Editing a minibinder against a GIY-YIG domain protein

A tryptophan sits on a helix of the target, a GIY-YIG domain-containing protein from Bacillaceae, in a site that also includes strands and loops.

Target sequence: MGLKTTRKNFTEWELKHLTRPLTFDEVWELGKEKYRWDTQDLIGIYEFHNLKTNRFYVGSSHHIFGRLKSHASSMKTGKHSYPEINEDFRKYGKDSFVFNILTYCSNSQLRKFEKSWLQTLSEKETLYNQTELNNWDTAKGRWIRKRW

Starting binder, 94 residues: DEKEEKEKYKNYKEFLEDLVKAINESLKLKKDAKEIAEVILEVFKKYAKKEKIDFETEFNILKLAFGSVFYDPGDDESPLDVQILFAVKKIFKK

Folding the sequences together gives this model.
Amino acid sequence: MGLKTTRKNFTEWELKHLTRPLTFDEVWELGKEKYRWDTQDLIGIYEFHNLKTNRFYVGSSHHIFGRLKSHASSMKTGKHSYPEINEDFRKYGKDSFVFNILTYCSNSQLRKFEKSWLQTLSEKETLYNQTELNNWDTAKGRWIRKRW
Amino acid sequence: DEKEEKEKYKNYKEFLEDLVKAINESLKLKKDAKEIAEVILEVFKKYAKKEKIDFETEFNILKLAFGSVFYDPGDDESPLDVQILFAVKKIFKK
């Protein structure tokens, strides 16, 4: 075992912004700045969950902050593809959601880590996107994502 | 306060580096996820006392430390870092 090849060193920016759960407003602002002068966007596995309902969303992206802002935008407009997210946002508001990065990895590792996190969290928590895990075991035994 | 913030991030970096060192040493010794979580929690305790860093912050810095540690998860098991994270949470709750 050695250091991962994708992220060997973390900057002051990462230590400033990634040492606590992120709020809706932080995700919104950081997503607007995804091509800032000092960083590329991050690759890995993320989650967000509602503090009132304890429902979790797990996803992967090669541009995590862009993707998190897209989720936040969908919540704000009420047009998220998962109705329970829209319901929780309407009922409890933006401050009831927190956002986290679960795994920092490379593009080639995304599918493996996403599956692992979906499986592990589905055993311990309720998922907004349980359907994505359920679709993995369709008759073909393939990972099936809507946005693949 | 910019001075206090810079000292805080310097301490976070030191904590992160100690976590990476402890995890790599534990992997070399072939410790399991629970044993590694116990080692990690001793590092957490050291820095909680020294810098008053709360568990949530230490847990998130641990995720950053895993980003620095090379790891190739198995096919049918949770990745070792995922297992370690859950073990840390479970032990801390006691």
């Amino acid at each position: 075992m050695g250091l991962k090849t994708t992220r060997k060193n973390f900057t002051e920016w990462e230590l400033k912004h990634l040492t606590r759960p992120l709020t809706f407003d932080e995700v919104w602002e950081l997503g607007k700045e995804k091509y800032r002068w000092d960083t590329q966007d991050l690759i890995g596995i993320y989650e967000f969950h509602n503090l009132k309902t304890n429902r979790f969303y797990v996803g992967s992206s090669h541009h995590i902050f862009g993707r998190l802002k897209s989720h936040a935008s969908s919540m704000k407009t009420g047009k998220h593809s998962y109705p329970e997210i829209n319901e929780d946002f309407r009922k409890y508001g933006k401050d009831s959601f927190v956002f986290n990065i679960l795994t920092y990895c490379s593009n080639s590792q995304l599918r493996k880590f996403e599956k692992s996190w979906l499986q592990t969290l589905s055993e311990k928590e309720t998922l907004y996107n349980q359907t994505e895990l359920n679709n993995w075991d369709t008759a073909k035994g393939r990972w099936i994502r809507k946005r693949w | 306060d910019e001075k206090e913030e810079k000292e805080k991030y310097k301490n976070y970096k030191e904590f992160l580096e100690d976590l990476v060192k402890a995890i790599n040493e534990s992997l070399k010794l072939k410790k399991d996820a629970k044993e590694i979580a116990e080692v990690i929690l001793e590092v957490f305790k050291k820095y909680a006392k020294k810098e008053k860093i709360d568990f949530e912050t230490e847990f998130n810095i641990l995720k950053l430390a895993f980003g620095s540690v090379f790891y190739d998860p198995g096919d049918d098991e949770s990745p070792l870092d995922v297992q370690i994270l859950f073990a840390v949470k479970k032990i801390f709750k006691k």

All structures here are computer models, and the effects on binding are predicted from them, not measured. Each variant edits the template, meaning the best binder so far.

1. Problem: Binder Glu56, in a loop, touches target Pro21, and Leu85, in binder helix 4, rests on target Trp117. Does E56A+L85E improve binding? Solution: No, predicted binding is far worse, and no reliable pose emerges. A charge against tryptophan is a plausible cause, though neither edit is isolated.

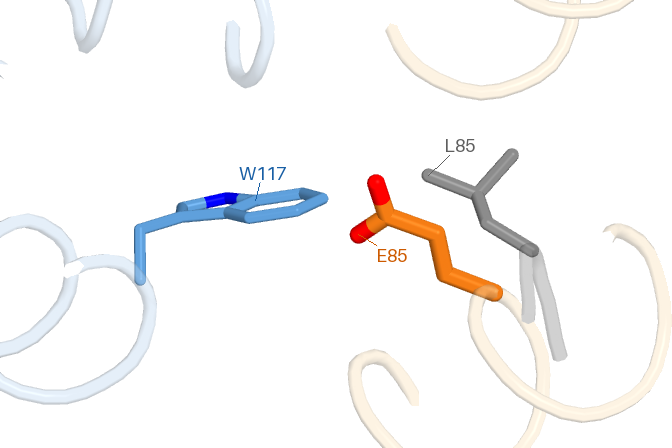
L85E laid onto the earlier pose beside target Trp117, with the old side chain gray, the new orange and the target blue. Throughout, dashed lines are the polar contacts of just the one model drawn; the description keeps to bonds found in a majority of the models.

2. Problem: Asn60, in binder helix 3, contacts target Thr19 and Arg20. If N60S were made, would binding suffer? Solution: Yes, predicted binding would suffer. Serine keeps Thr19 but loses Arg20, probably because it is shorter.

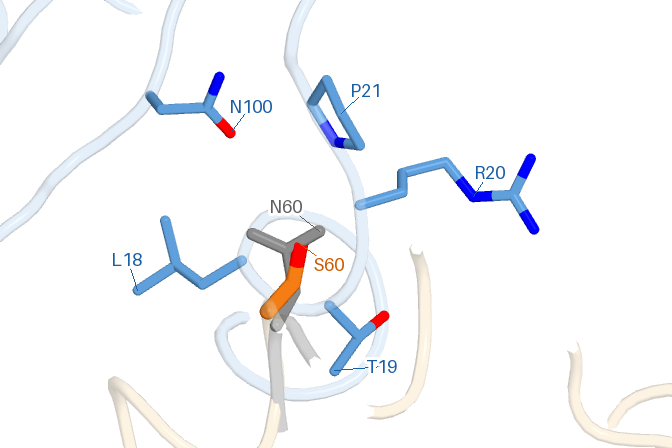
N60S near target Thr19, Arg20 and Asn100.

3. Problem: In binder helix 3, Leu64 nestles against target Phe10, Leu18 and Tyr104, while Phe66 has no lasting contact. With L64V+F66W, is binding tightened or loosened? Solution: Greatly loosened, by the look of the models, which find no dependable pose. Valine may underfill the hydrophobic patch, or tryptophan may crowd the binder's fold.

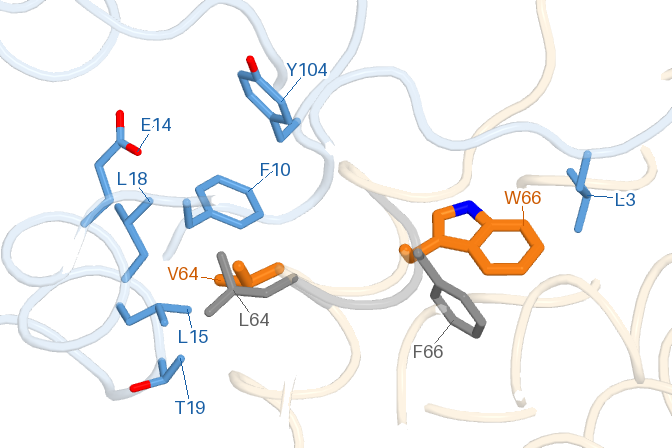
L64V+F66W near target Phe10, Leu18 and Tyr104.

4. Problem: Lys63, in binder helix 3, lies against target Leu102. Does K63Y improve binding? Solution: Yes, in the prediction, and it joins the template. Tyrosine keeps that contact, and binder Asn60 gains a hydrogen bond to target Asn100. A ring probably suits the nonpolar leucine better than a flexible, charged chain.

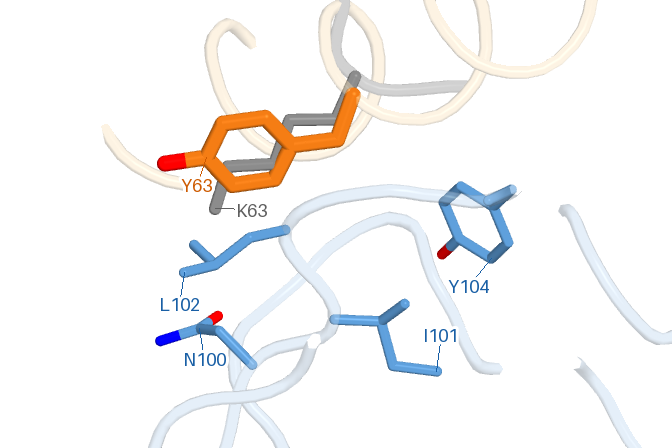
K63Y near target Asn100, Ile101 and Leu102.

5. Problem: Glu5, in binder helix 1, grazes target Lys16, and binder Leu85 covers target Trp117. Would binding suffer with E5H+L85K? Solution: Yes, predicted binding would suffer badly, leaving no trustworthy pose. Both charges at binder position 85 now fare poorly, suggesting a nonpolar preference, though each comes with another edit.

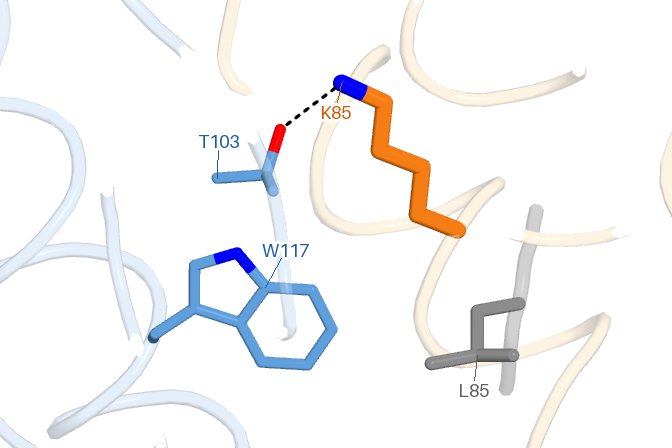
L85K near target Thr103 and Trp117.

6. Problem: In binder helix 4, Ser78 lacks a steady partner, and Pro79 meets target Lys112, Phe113 and Ser116. Does S78A+P79Q tighten or loosen binding? Solution: It tightens modelled binding, and both edits enter the template. The pose shifts, with alanine against Lys112 and Phe113 and glutamine hydrogen-bonded to Ser116. Either the nonpolar fit or the new bond could be responsible.

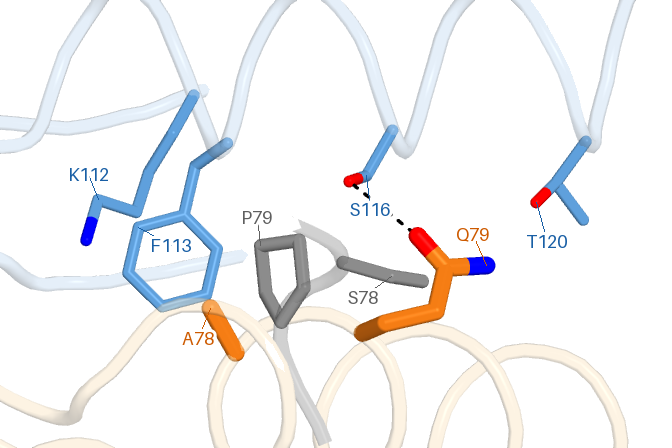
S78A+P79Q near target Lys112, Phe113 and Ser116.

7. Problem: Ile61, in binder helix 3, touches target Thr19, and binder loop residue Asp72 hydrogen-bonds to target Ser106. Does I61D+D72N improve binding? Solution: No, computed binding is much worse, with no convincing pose. Burying aspartate may be costly, or neutral asparagine may accept the hydrogen bond less well.

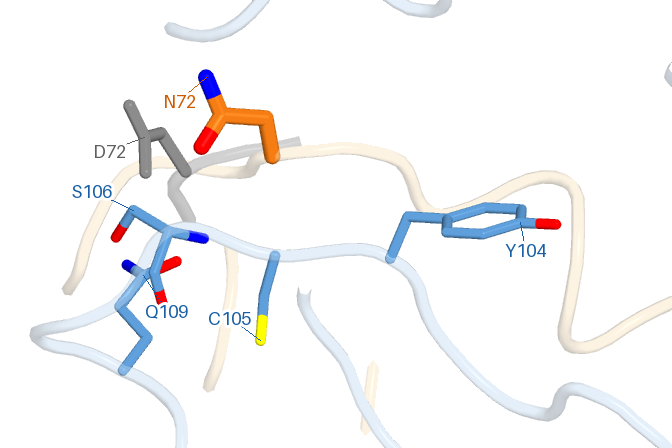
D72N near target Ser106 and Gln109.

8. Problem: Glu58, in binder helix 3, hydrogen-bonds to target Thr19 and forms a salt bridge with target Arg20; binder loop residue Lys93 has no regular partner. If E58K+K93A were made, would binding suffer? Solution: Yes, severely, the models predict. Lysine loses both contacts, perhaps repelled by the arginine.

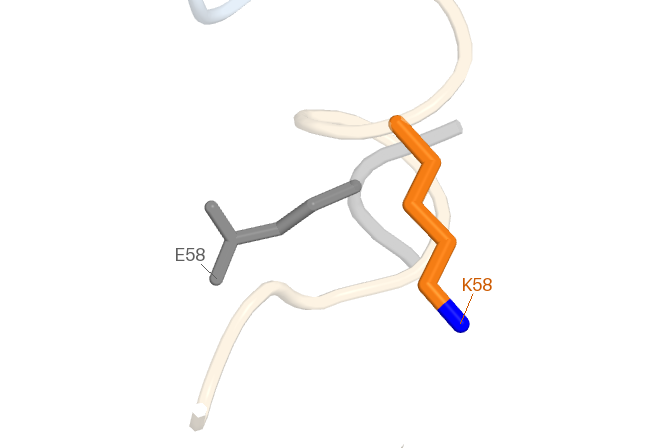
E58K, with the old binder laid onto the new pose and no target residue close enough to draw.

9. Problem: Binder loop residue Gly74 brushes target Lys112. With G74K, is binding tightened or loosened? Solution: Much loosened, by prediction. The binder shifts, and the new lysine finds no stable contact. The loop may need glycine's backbone freedom, or the lysines may repel.

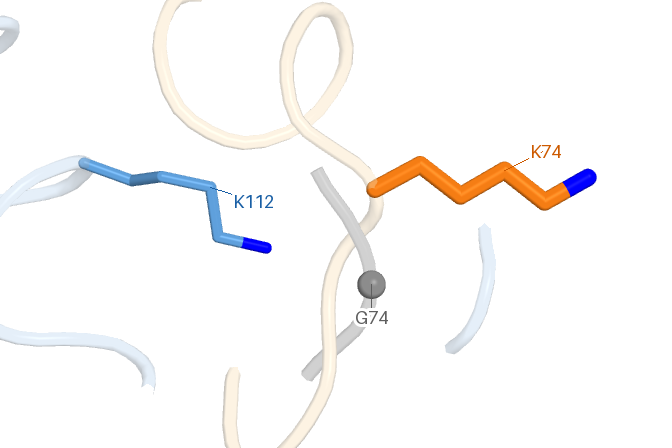
G74K near target Lys112.

10. Problem: Binder Glu58 holds target Thr19 and Arg20, while binder loop residue Tyr71 lies against target Thr6, Lys8, Cys105 and Ser106. Does E58Q+Y71F improve binding? Solution: No, it makes predicted binding far worse. In a shifted pose, phenylalanine stays in contact but glutamine disengages, so losing glutamate seems the likelier cause.

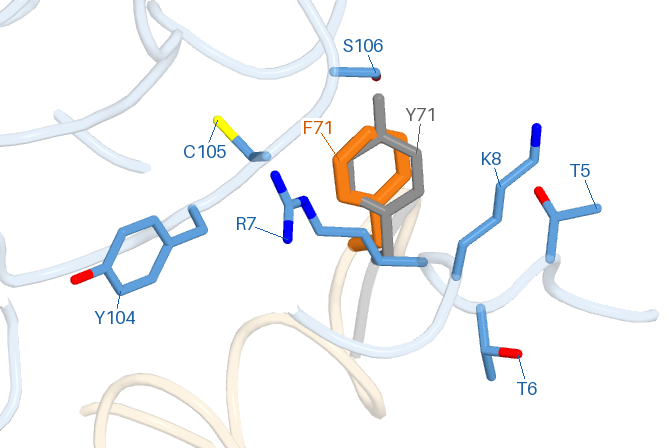
Y71F near target Thr6, Arg7, Tyr104 and Ser106.

11. Problem: Binder Asn60 hydrogen-bonds to target Asn100 and the backbone of target Thr19 and Arg20; Asp81, in binder helix 4, touches target Phe113. Would N60F+D81L hurt binding? Solution: Yes, modelled binding would fall sharply. Leucine keeps Phe113, but the pose changes and the new phenylalanine meets target Phe10 and Leu15. Losing asparagine's hydrogen bonds probably matters.

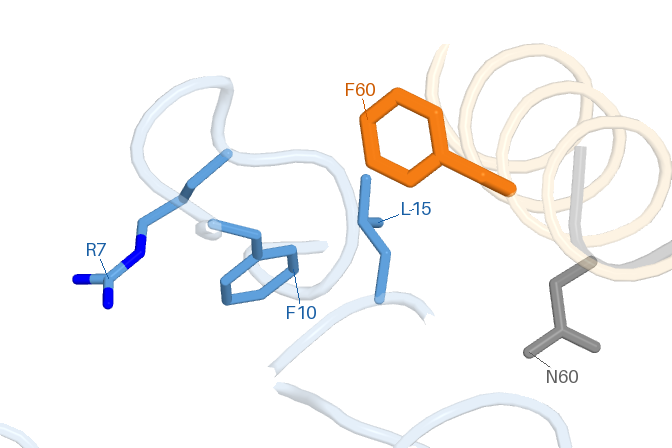
N60F near target Arg7, Phe10 and Leu15, with the old binder laid onto the new pose.

12. Problem: Lys89, in binder helix 4, forms a salt bridge with target Glu47. With K89S, is binding tightened or loosened? Solution: Greatly loosened, judging by the models. Serine makes no lasting contact and the binder moves, suggesting that lysine's reach or charge helps position it.

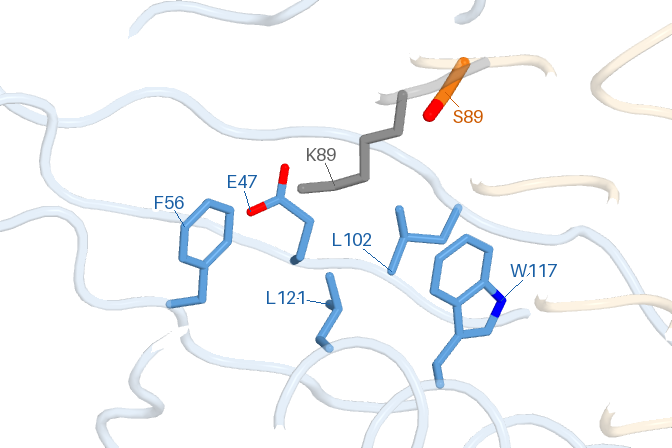
K89S near target Glu47, Phe56 and Trp117.

13. Problem: In binder helix 1, Lys13 skims target Arg7. Binder Tyr71 contacts the target loops around Thr6 and Ser106, while binder Lys21 (helix 1) and Ala87 (helix 4) lack steady partners. Does K13R+K21D+Y71F+A87S improve binding? Solution: Yes, by prediction, and all four join the template. Phenylalanine adds target Arg7, Tyr104 and a backbone hydrogen bond to Thr6. That fit may outweigh binder Arg13 nearing the like-charged target Arg7 and binder Glu58 losing its salt bridge, but no single edit can be credited.

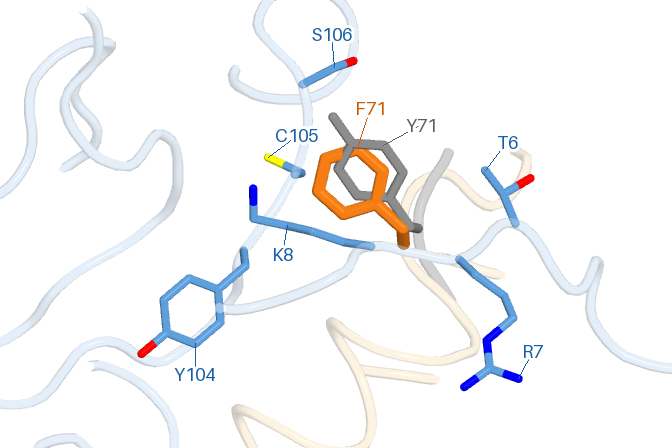
Y71F among target Thr6, Arg7, Lys8, Tyr104 and Ser106.

14. Problem: Asn24, in binder helix 1, grazes target Leu3. Ser68, in binder helix 3, touches target Phe10 and shares a backbone hydrogen bond with target Lys8. If N24E+S68N were made, would binding suffer? Solution: Yes, predicted binding would suffer greatly. Both positions disengage as the pose shifts; asparagine may be too large for serine's spot.

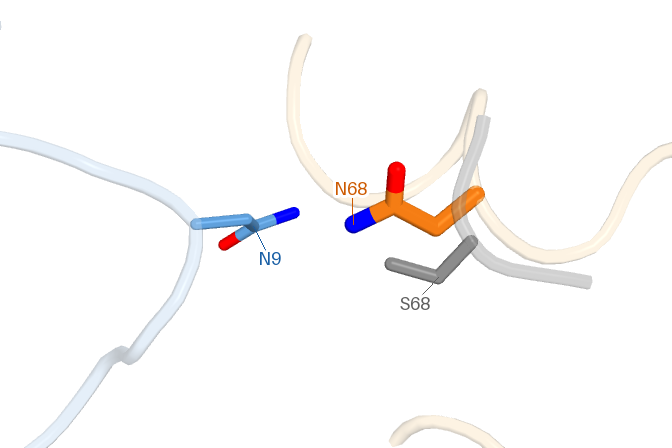
S68N near target Asn9, with the old binder laid onto the new pose.

15. Problem: Binder Glu5 sits near target Glu12, and binder Ser68 against target Lys8 and Phe10. In binder helix 4, Glu77 brushes target Gly2 and Lys4, while binder Lys89 now only skims target Glu47 and Phe56. Does E5T+S68Y+E77Y+K89N tighten or loosen binding? Solution: It greatly loosens predicted binding, and no pose is reliable. Bulk at binder position 68 is one suspect among several.

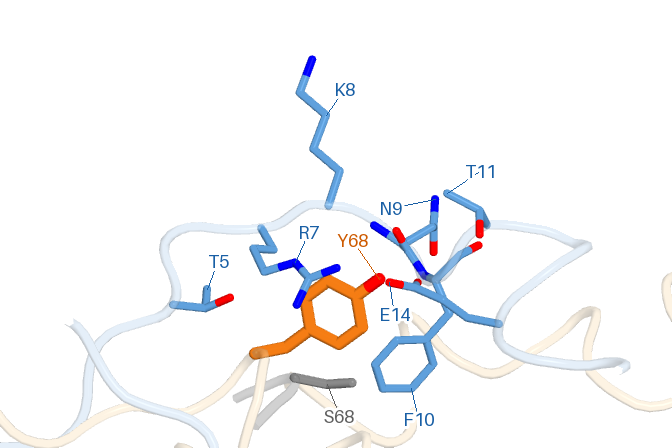
S68Y near target Lys8, Asn9 and Phe10.

16. Problem: In binder helix 1, Tyr9 has no steady partner and Glu5 neighbours target Glu12. Binder loop residue Pro73 touches target Phe113, and Phe86, in binder helix 4, covers target Trp117, Thr120, Leu121 and Lys124. Does E5W+Y9K+P73Y+F86W improve binding? Solution: No, computed binding is far worse. Binder Tyr73 moves to target Met1, and binder Trp86 loses target Leu121. The larger rings may force the altered pose.

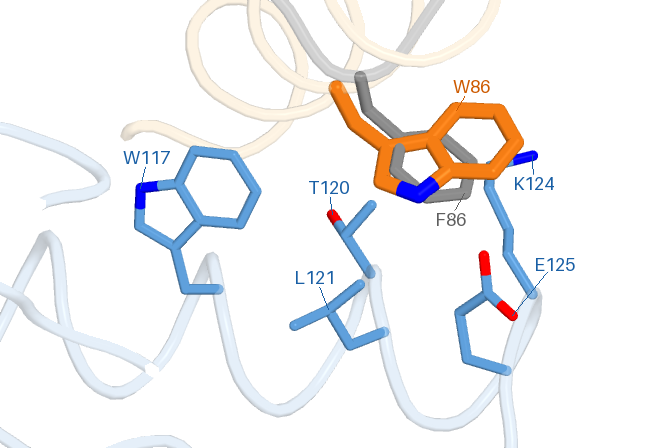
F86W near target Trp117, Thr120, Leu121 and Lys124.

17. Problem: In binder helix 1, Val20 makes no lasting contact and Asn24 just reaches target Leu3. Would binding suffer with V20A+N24E? Solution: Yes, heavily, in the prediction. The binder shifts and both new residues meet target Arg7, glutamate through a salt bridge. These gains do not explain the drop, though binder Glu58 losing its hydrogen bond to target Thr19 might.

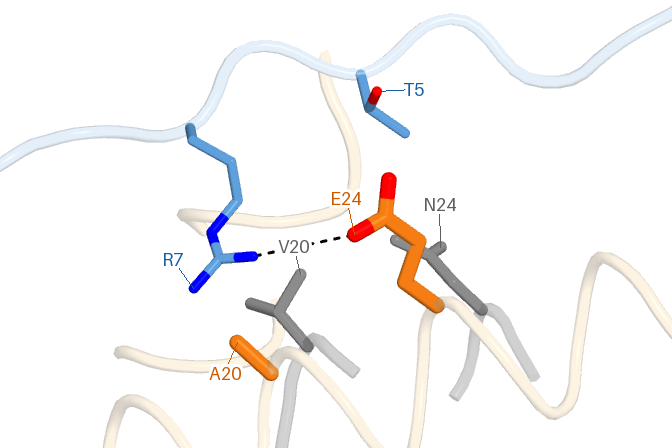
V20A+N24E near target Thr5 and Arg7, with the old binder laid onto the new pose.

18. Problem: Glu38, in binder helix 2, has no regular partner, while binder Ser68 adjoins target Lys8 and Phe10. With E38K+S68N, is binding tightened or loosened? Solution: Much loosened, by the look of the models. Asparagine again loses serine's contacts in a shifted pose, strengthening the suspicion that this position needs a small residue.

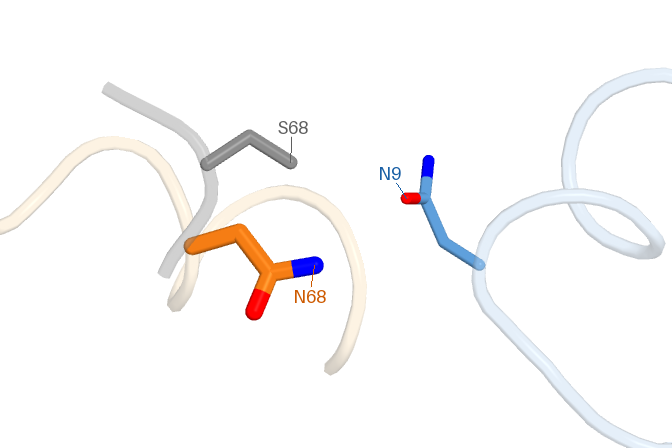
S68N beside target Asn9, with the old binder overlaid on the new pose.

The best design is variant 13, which carries K13R+K21D+K63Y+Y71F+S78A+P79Q+A87S and is predicted to bind far better than the start, with a confidently modelled interface.

Final sequence: DEKEEKEKYKNYREFLEDLVDAINESLKLKKDAKEIAEVILEVFKKYAKKEKIDFETEFNILYLAFGSVFFDPGDDEAQLDVQILFSVKKIFKK

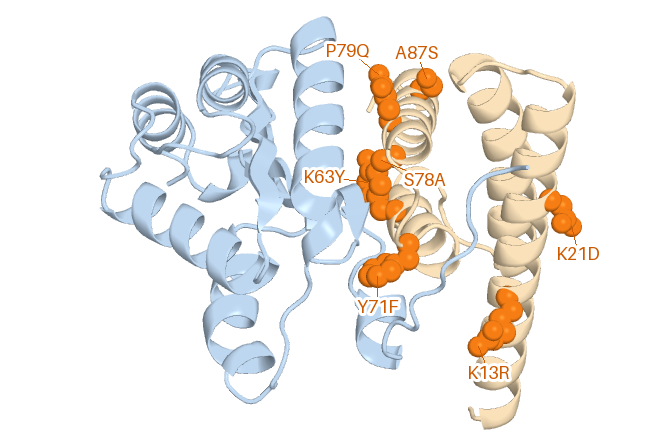
The final complex, with the target pale blue, the binder pale orange and side chains that differ from the start as orange spheres.

The predictions favor nonpolar side chains across the middle of this site: binder Leu64 against target Phe10, Leu18 and Tyr104, and binder Tyr63, Val82, Leu85 and Phe86 around target Trp117. K63Y is the only edit shown to help alone. Binder Phe71, between the target's loops, and binder Ala78, on target Phe113, extend this surface.

Polar residues appear to set the pose. The models favor binder Glu58 and Asn60 hydrogen-bonding around target Thr19, binder Asp72 at target Ser106, a small binder Ser68 beside target Lys8, and keeping binder Gly74 and Lys89. They disfavor shortening Asn60 and, on the less certain evidence of combined edits, replacing Glu58, shrinking Leu64, placing charge at binder positions 61 or 85, and adding bulk at 60 or 68.